# Designing an antibody against a Nitrosopumilus exosome protein

A helical glutamate, flanked by the starting antibody's aromatic rings and arginines, marks this site on an exosome protein from an unclassified Nitrosopumilus.

Target: MNVVLEIGTKNYLDDLLCIKKHLSHMETLVGCHASYTLSEPSSKFGWTFFKLEFKSNLQISISEKFSDTLLKYQLNDESQTFAKFMGDYFLSRGCNVKINPVN

Starting antibody Fv: VH: QVQLVQSGAEVKKPGASVKLSCKASGFTFTDYFISWVRQAPGQGLEWMGEIYAKVGYKNYAQKFQGRVTITADTSTSTAYMELSSLRSEDTAVYYCARRERLRIGGKILPYPRYFDSWGQGTLVTVSS VL: DIQMTQSPSSLSASVGDKVTITCHASQGIYKMLAWYQQKPGKAPKPLIYAASTLQSGVPSRFSGGGSGADYTLTISSLQPEDFATYYCQQYLSYPFTFGQGTKVEIK

Structure prediction before any mutation:
Amino acid sequence: MNVVLEIGTKNYLDDLLCIKKHLSHMETLVGCHASYTLSEPSSKFGWTFFKLEFKSNLQISISEKFSDTLLKYQLNDESQTFAKFMGDYFLSRGCNVKINPVN
Amino acid sequence: QVQLVQSGAEVKKPGASVKLSCKASGFTFTDYFISWVRQAPGQGLEWMGEIYAKVGYKNYAQKFQGRVTITADTSTSTAYMELSSLRSEDTAVYYCARRERLRIGGKILPYPRYFDSWGQGTLVTVSS
Amino acid sequence: DIQMTQSPSSLSASVGDKVTITCHASQGIYKMLAWYQQKPGKAPKPLIYAASTLQSGVPSRFSGGGSGADYTLTISSLQPEDFATYYCQQYLSYPFTFGQGTKVEIK
Repeated sequence: MNVVLEIGTKNYLDDLLCIKKHLSHMETLVGCHASYTLSEPSSKFGWTFFKLEFKSNLQISISEKFSDTLLKYQLNDESQTFAKFMGDYFLSRGCNVKINPVN
Repeated sequence: QVQLVQSGAEVKKPGASVKLSCKASGFTFTDYFISWVRQAPGQGLEWMGEIYAKVGYKNYAQKFQGRVTITADTSTSTAYMELSSLRSEDTAVYYCARRERLRIGGKILPYPRYFDSWGQGTLVTVSS
Repeated sequence: DIQMTQSPSSLSASVGDKVTITCHASQGIYKMLAWYQQKPGKAPKPLIYAASTLQSGVPSRFSGGGSGADYTLTISSLQPEDFATYYCQQYLSYPFTFGQGTKVEIK
């Protein structure tokens, strides 16, 4: 089962490039290739939303690589924990997006 | 019933490589990490690296990066560890051990990702 | 890397003694700690995980405790089969690391 995150942005072009750059870097760190997809955007109320889907190999590999950080979150829901981690990761890299789990 | 059965002892010259095997039974091989841990004579335990065969995730200790290769054959439920450019200080007993993958969001803490089952060990002796 | 330091490195004790072994991590590890028993020529045997949870089949004379960076293994009444080397191990982050071991010997 693939993890899906909804990404909200006010600066779609800049943030899309930021996300693609740092997903590419993440895949290199964990040894994955072509293991995510990005949906077409939709806009509402000055926000643009799109979906980021992780194949299980990417999600599991990220979770193991960054296990020390993930274990400190101590949330009860795996999807919420992964979404918070990815949100903090993108923010730390300058991608000013809001991230919520879809599933 | 959980079992990890390792290949037999090896004697090698410096500069050679060794490839050890670890055959799993009594559990679903692809649901667990298989780690390799070594112990030099009279010394403590040193984690070398691991593989999660379901998705091919691997991680190696930096000390062994470039010399160690860990692989798995899911059809035979067997993990392998190859160590190249052997030196006399690589003389050790090499263990395989299994652990659970990280599971986040469970109510039961802490997570049981310790080494809960170990193979019998394989002695590798490196001498001129 | 998280360094794990055990104390003492060895001890001598008699059957029936209470034995306490300590393990210090170089940072907090959130109780992501296991204890193993190893006898000569044998693989390590898990005793305790999560700092204090006994592995199935381990006698109740074994107990573990601690939090943060400091952890203990206690054997309440030492038995002849308990003479072995004991290792702590952190499983919070890569690389997984072990203490140097504590050898428990017959006095």

Binder residues are marked HC (heavy chain) or LC (light chain) and numbered sequentially along each chain; unmarked residues are the target's. However plausible, the structures and binding effects here are computed, not measured. Each variant is built from and compared with the incumbent, the best design so far.

## The long HC loop and its neighbours

What does HC Phe33→Tyr/HC Ile104→Arg do, when the old residues rest against Glu64 and against Leu70 and Thr81, respectively?

Prediction: Predicted affinity is lower, and no reliable pose emerges. A charge may fit poorly beside Leu70, though either swap could be responsible.

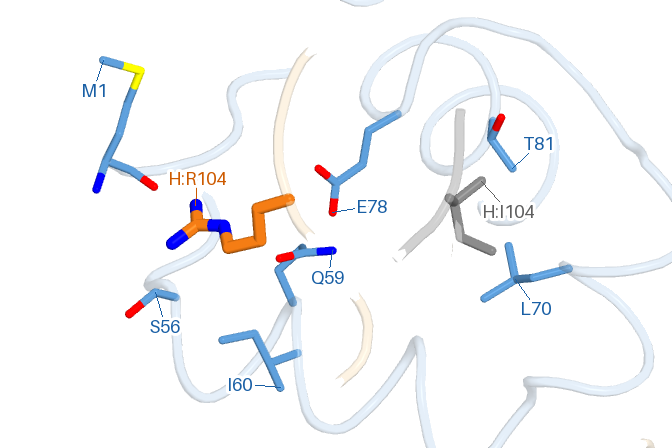
HC Ile104→Arg overlaid on the earlier pose near Leu70, Glu78 and Thr81, with the old side chain gray, the new orange and target residues blue. Throughout, dashed lines are the polar contacts of just the one model drawn; the description keeps to bonds found in a majority of the models.

What about HC Arg101→Gly/HC Gly106→Leu, replacing a salt bridge to Glu78 and a glancing contact with Asn76?

Prediction: The variant is predicted to bind worse. Its placement is uncertain, and the missing charge pair is one plausible cause.

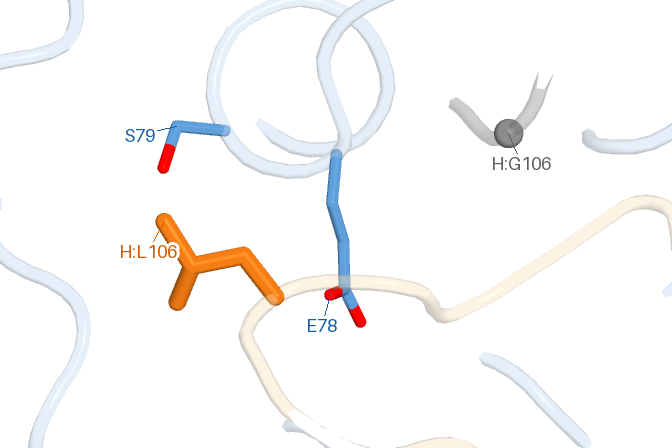
HC Gly106→Leu overlaid on the earlier pose beside Glu78 and Ser79.

How does HC Ile104→Phe/LC Tyr94→His fare, given that the isoleucine meets Leu70 and Thr81 while the tyrosine grazes Glu64 and Lys65?

Prediction: Predicted affinity increases, and both swaps are kept. Phenylalanine retains the old contacts and adds Leu71 and Glu78, HC Leu102 gains Leu70, and histidine brushes Glu64 and Ser67. Broader nonpolar packing may help, but neither swap is tested alone.

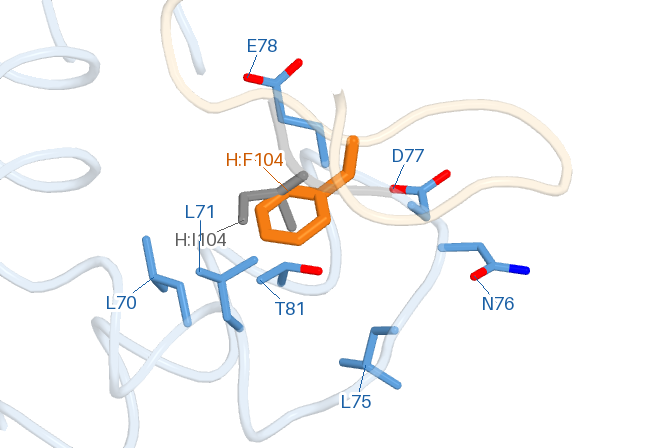
HC Ile104→Phe among Leu70, Leu71, Glu78 and Thr81.

What follows from HC Phe104→Asp/HC Leu109→Arg, replacing that ring and a leucine that skims Asn76?

Prediction: The pair is predicted to diminish binding. Neither new residue holds a contact, so lost ring packing is a likely cost.

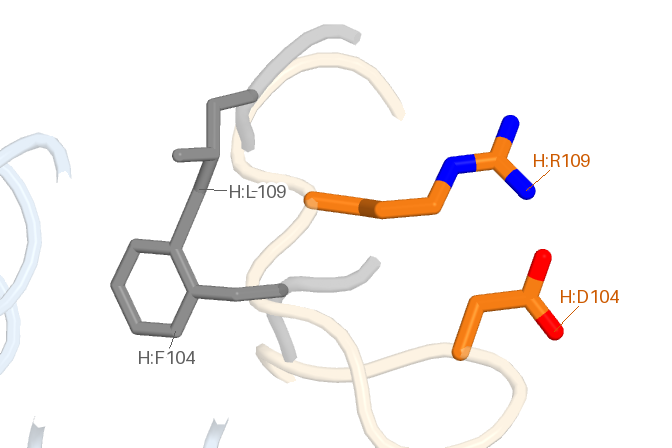
HC Phe104→Asp/HC Leu109→Arg, with the old binder overlaid on the new pose.

And HC Arg101→Ser alone, where arginine lies against Ile60 and pairs with Glu78?

Prediction: Predicted affinity decreases. Serine only grazes Glu64, and the binder shifts, losing contacts with Asn57 and Ser61 while gaining others. Arginine's reach and charge probably help anchor the pose.

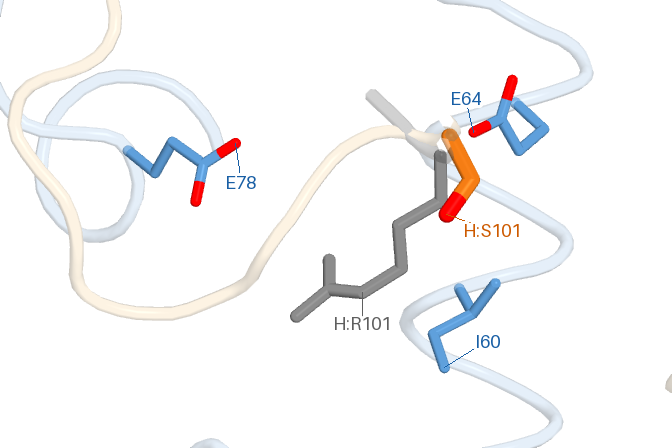
HC Arg101→Ser with Ile60, Glu64 and Glu78.

## Around the helical face, Ile60 to Lys72

What happens with HC Arg113→Trp/LC His94→Phe, where arginine forms a salt bridge with Glu64 and histidine lightly touches Glu64 and Ser67?

Prediction: Predicted affinity is far lower, with no dependable pose. Trading a positive charge for bulk may suit this acidic face poorly, though the histidine swap could contribute.

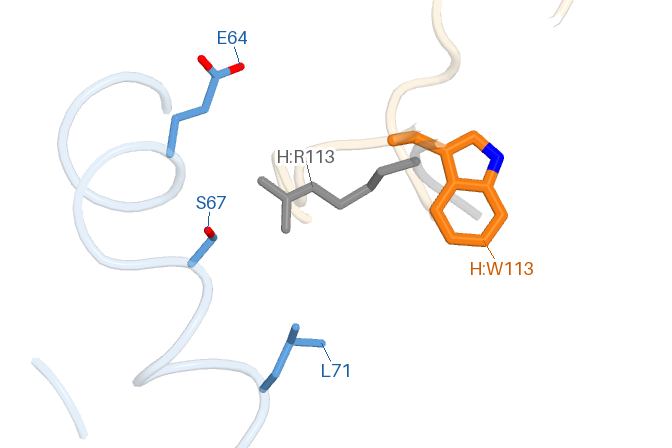
HC Arg113→Trp beside Glu64, Ser67 and Leu71.

How about HC Tyr57→Phe/LC Leu92→Glu, with the tyrosine lying on Ser61 and Glu64 and the leucine on Leu71?

Prediction: This variant is predicted to bind better and becomes the incumbent. Phenylalanine adds Lys65, and the glutamate forms a salt bridge with Lys72, which loses its contact with LC Tyr30. HC Arg113 switches its bridge from Glu64 to Asp68 and meets Leu71, LC His94 gains a backbone hydrogen bond with Asp68, and HC Glu50 no longer sits near the like-charged Glu64. Better charge matching may explain the gain, which belongs to the pair.

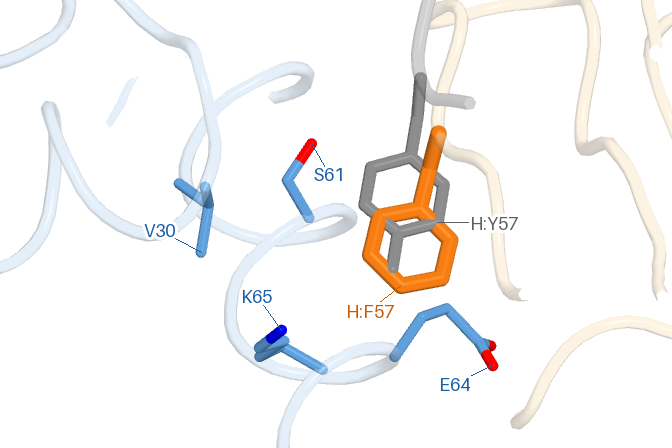
HC Tyr57→Phe with Ser61, Glu64 and Lys65.

What does HC Pro110→Ile do at a position without lasting target contact?

Prediction: Predicted affinity decreases sharply, and the binder cannot be placed reliably. Contacts do not explain this; proline's constrained backbone may hold the loop in shape.

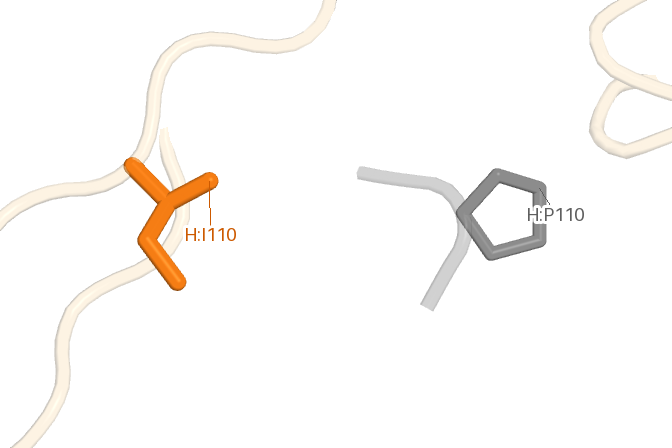
HC Pro110→Ile overlaid on the earlier pose.

What of HC Arg99→Lys, at a salt bridge with Glu64?

Prediction: The variant is far inferior by the score. No trustworthy pose results, suggesting that charge alone cannot replace arginine's length and multiple hydrogen-bond donors.

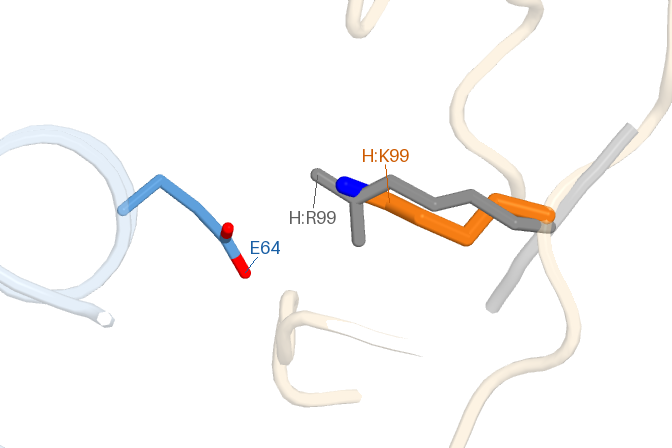
HC Arg99→Lys overlaid on the earlier pose near Glu64.

How does HC Tyr52→Trp/HC Gly106→Phe compare, when tyrosine leans on Ile60 and glycine just reaches Asn76?

Prediction: It is predicted to bind worse. The larger side chains find no new partners, while HC Val55 loses Ile60 and HC Phe57 loses Ser61. Added bulk may displace these residues.

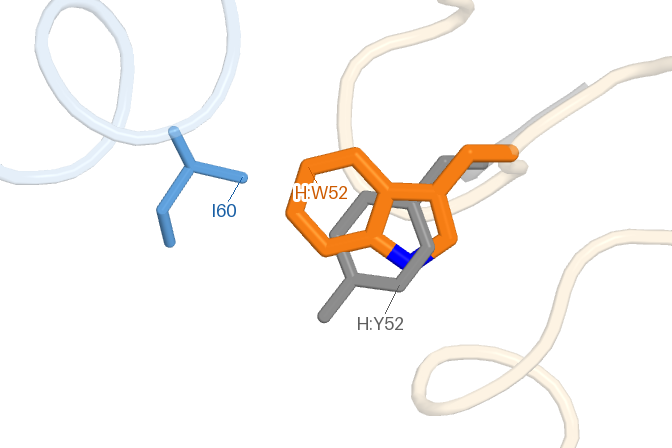
HC Tyr52→Trp beside Ile60.

What results from HC Arg101→His/HC Arg113→Met, when the first arginine engages Ile60 and Glu78, and the second Ser67, Asp68 and Leu71?

Prediction: The swaps are predicted to diminish binding greatly. The pose is unresolved, plausibly because both salt-bridging arginines are gone.

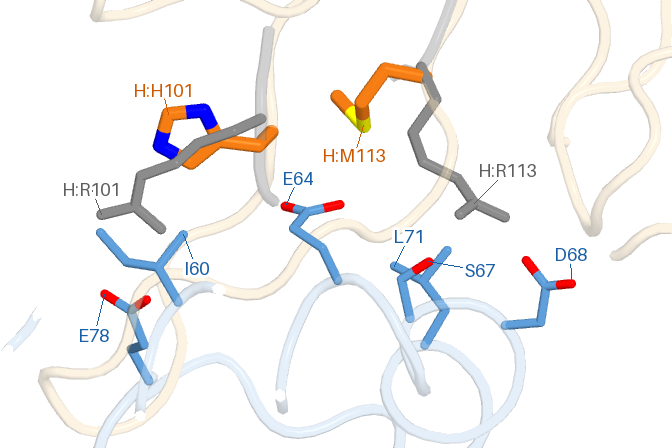
HC Arg101→His/HC Arg113→Met overlaid on the earlier pose near Ile60, Asp68, Leu71 and Glu78.

## The HC loop tip and the Asn76 region

What comes of HC Phe104→Leu/HC Gly106→Arg, where the ring covers Asn76, Asp77, Glu78 and Thr81 and glycine skims Asn76?

Prediction: Predicted affinity is about unchanged, and the incumbent stays. Leucine contacts Leu70, Glu78 and Thr81, and arginine rests on Asn76. A ring seems dispensable here, unless the arginine is compensating.

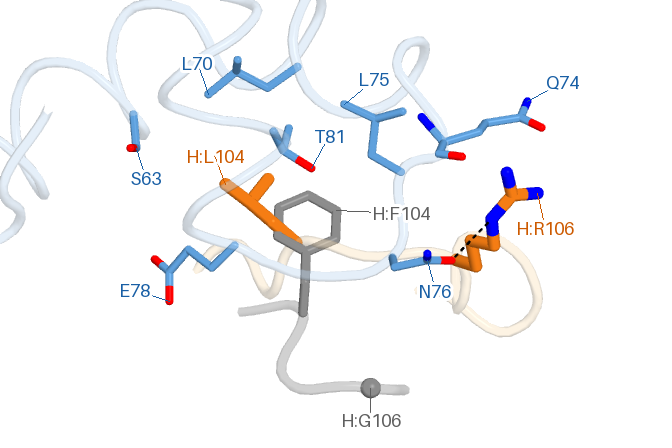
HC Phe104→Leu/HC Gly106→Arg with Leu70, Asn76, Glu78 and Thr81.

And HC Phe104→Tyr/LC His94→Asp, altering the same ring and a histidine hydrogen-bonded to Asp68?

Prediction: Predicted affinity is much lower, and the placement is uncertain. The new aspartate may repel Asp68, or the added hydroxyl may fit badly.

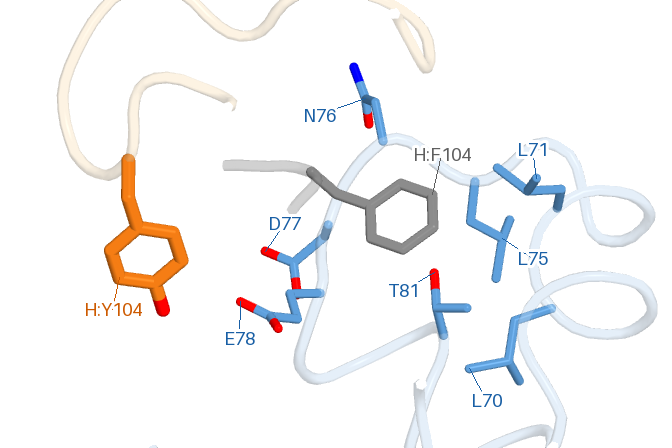
HC Phe104→Tyr overlaid on the earlier pose near Leu70, Asn76, Glu78 and Thr81.

What does HC Arg101→Leu/HC Leu109→Arg do, given the arginine's contacts with Ile60 and Glu78 and the leucine's faint one with Leu75?

Prediction: The variant is predicted to bind far worse and lacks a reliable pose. Leucine cannot pair with Glu78, a likely cost, though the other swap may add to it.

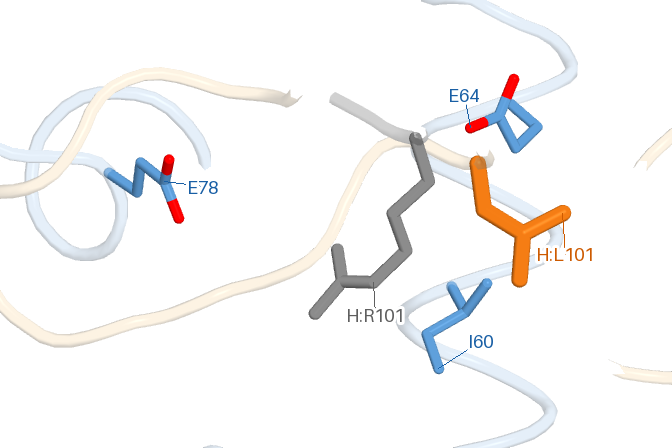
HC Arg101→Leu with Ile60, Glu64 and Glu78.

What about HC Ile108→Asn, where isoleucine has no stable target partner?

Prediction: The swap is predicted to boost binding and joins the incumbent. Asparagine has no stable partner either, so contacts leave the gain unexplained.

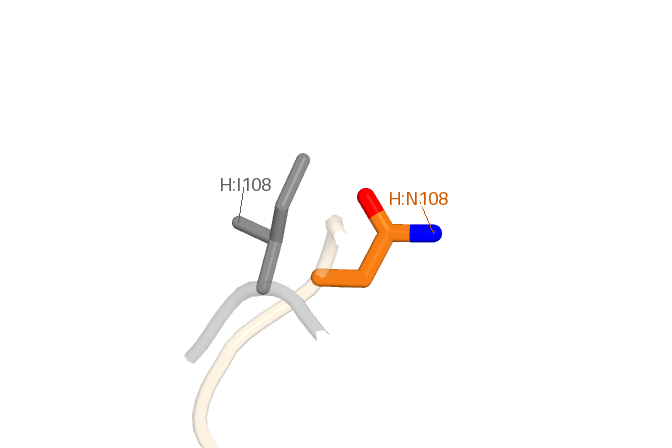
HC Ile108→Asn, with the old binder overlaid on the new pose.

## The shorter HC loops, facing Asn57 to Glu64

How does HC Phe33→Ala/HC Leu109→Met fare, with phenylalanine against Glu64 and leucine now making no persistent contact?

Prediction: By the score, it is greatly inferior. Alanine holds no contact and methionine only brushes Asp77. Lost ring packing may be the cause, outweighing a regained bridge from HC Arg99 to Glu64.

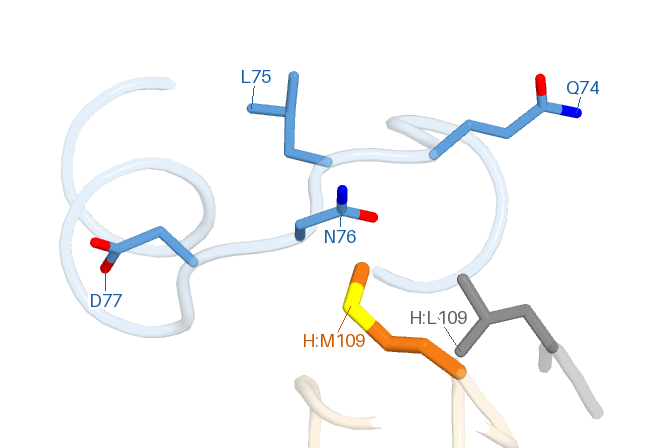
HC Leu109→Met near Gln74, Leu75, Asn76 and Asp77.

What happens with HC Phe33→Tyr/HC Val55→Tyr, where phenylalanine meets Glu64 and valine meets Asn57 and Ile60?

Prediction: Predicted affinity is lower. Both tyrosines keep those partners, and HC Tyr33 adds a hydrogen bond to Glu64. Other contacts appear, but HC Tyr52 loses Ile60, HC Phe57 loses Lys65 and HC Leu102 loses Ser63. The rearrangement may cost more than the new bond returns.

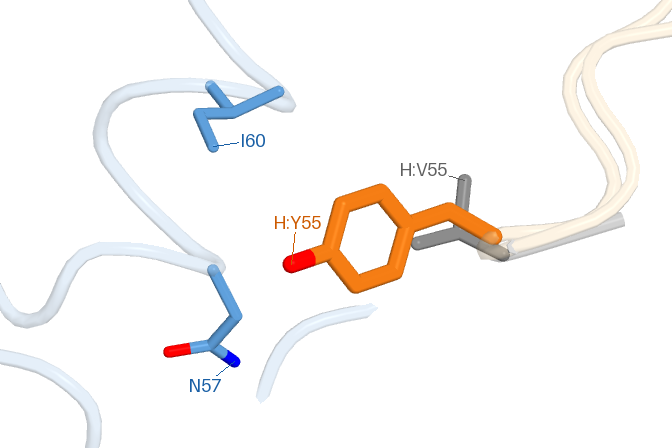
HC Val55→Tyr near Asn57 and Ile60, with the old binder overlaid on the new pose.

## The whole interface

The best design carries HC Tyr57→Phe/HC Ile104→Phe/HC Ile108→Asn/LC Leu92→Glu/LC Tyr94→His. Its predicted affinity is far higher than the starting design's, and its interface is modelled with moderate confidence.

Final design: VH: QVQLVQSGAEVKKPGASVKLSCKASGFTFTDYFISWVRQAPGQGLEWMGEIYAKVGFKNYAQKFQGRVTITADTSTSTAYMELSSLRSEDTAVYYCARRERLRFGGKNLPYPRYFDSWGQGTLVTVSS VL: DIQMTQSPSSLSASVGDKVTITCHASQGIYKMLAWYQQKPGKAPKPLIYAASTLQSGVPSRFSGGGSGADYTLTISSLQPEDFATYYCQQYESHPFTFGQGTKVEIK

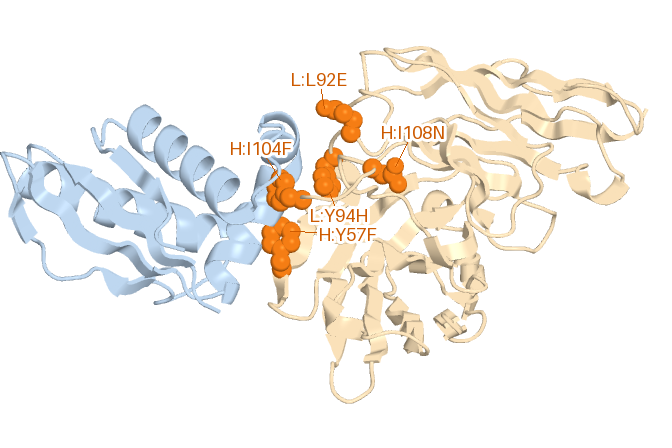
The final complex, with the target pale blue, the binder pale orange and changed side chains as orange spheres.

The predictions favor matched charges around a nonpolar patch. HC Arg101 pairs with Glu78, HC Arg113 with Asp68 and LC Glu92 with Lys72, while LC His94 hydrogen-bonds to Asp68. HC Leu102 covers Leu70 and Leu71, and HC position 104 suits a hydrophobe such as phenylalanine or perhaps leucine. HC Phe33, HC Tyr52, HC Val55 and HC Phe57 supply packing from Asn57 to Lys65.

Single swaps also favor arginine at HC 99, asparagine at HC 108 and proline at HC 110, and argue against giving up HC Arg101. Paired swaps caution, less firmly, against charged or hydroxyl-bearing residues at HC 104, an acid facing Asp68, removing HC Arg113 or the ring at HC 33, and extra bulk near Ile60.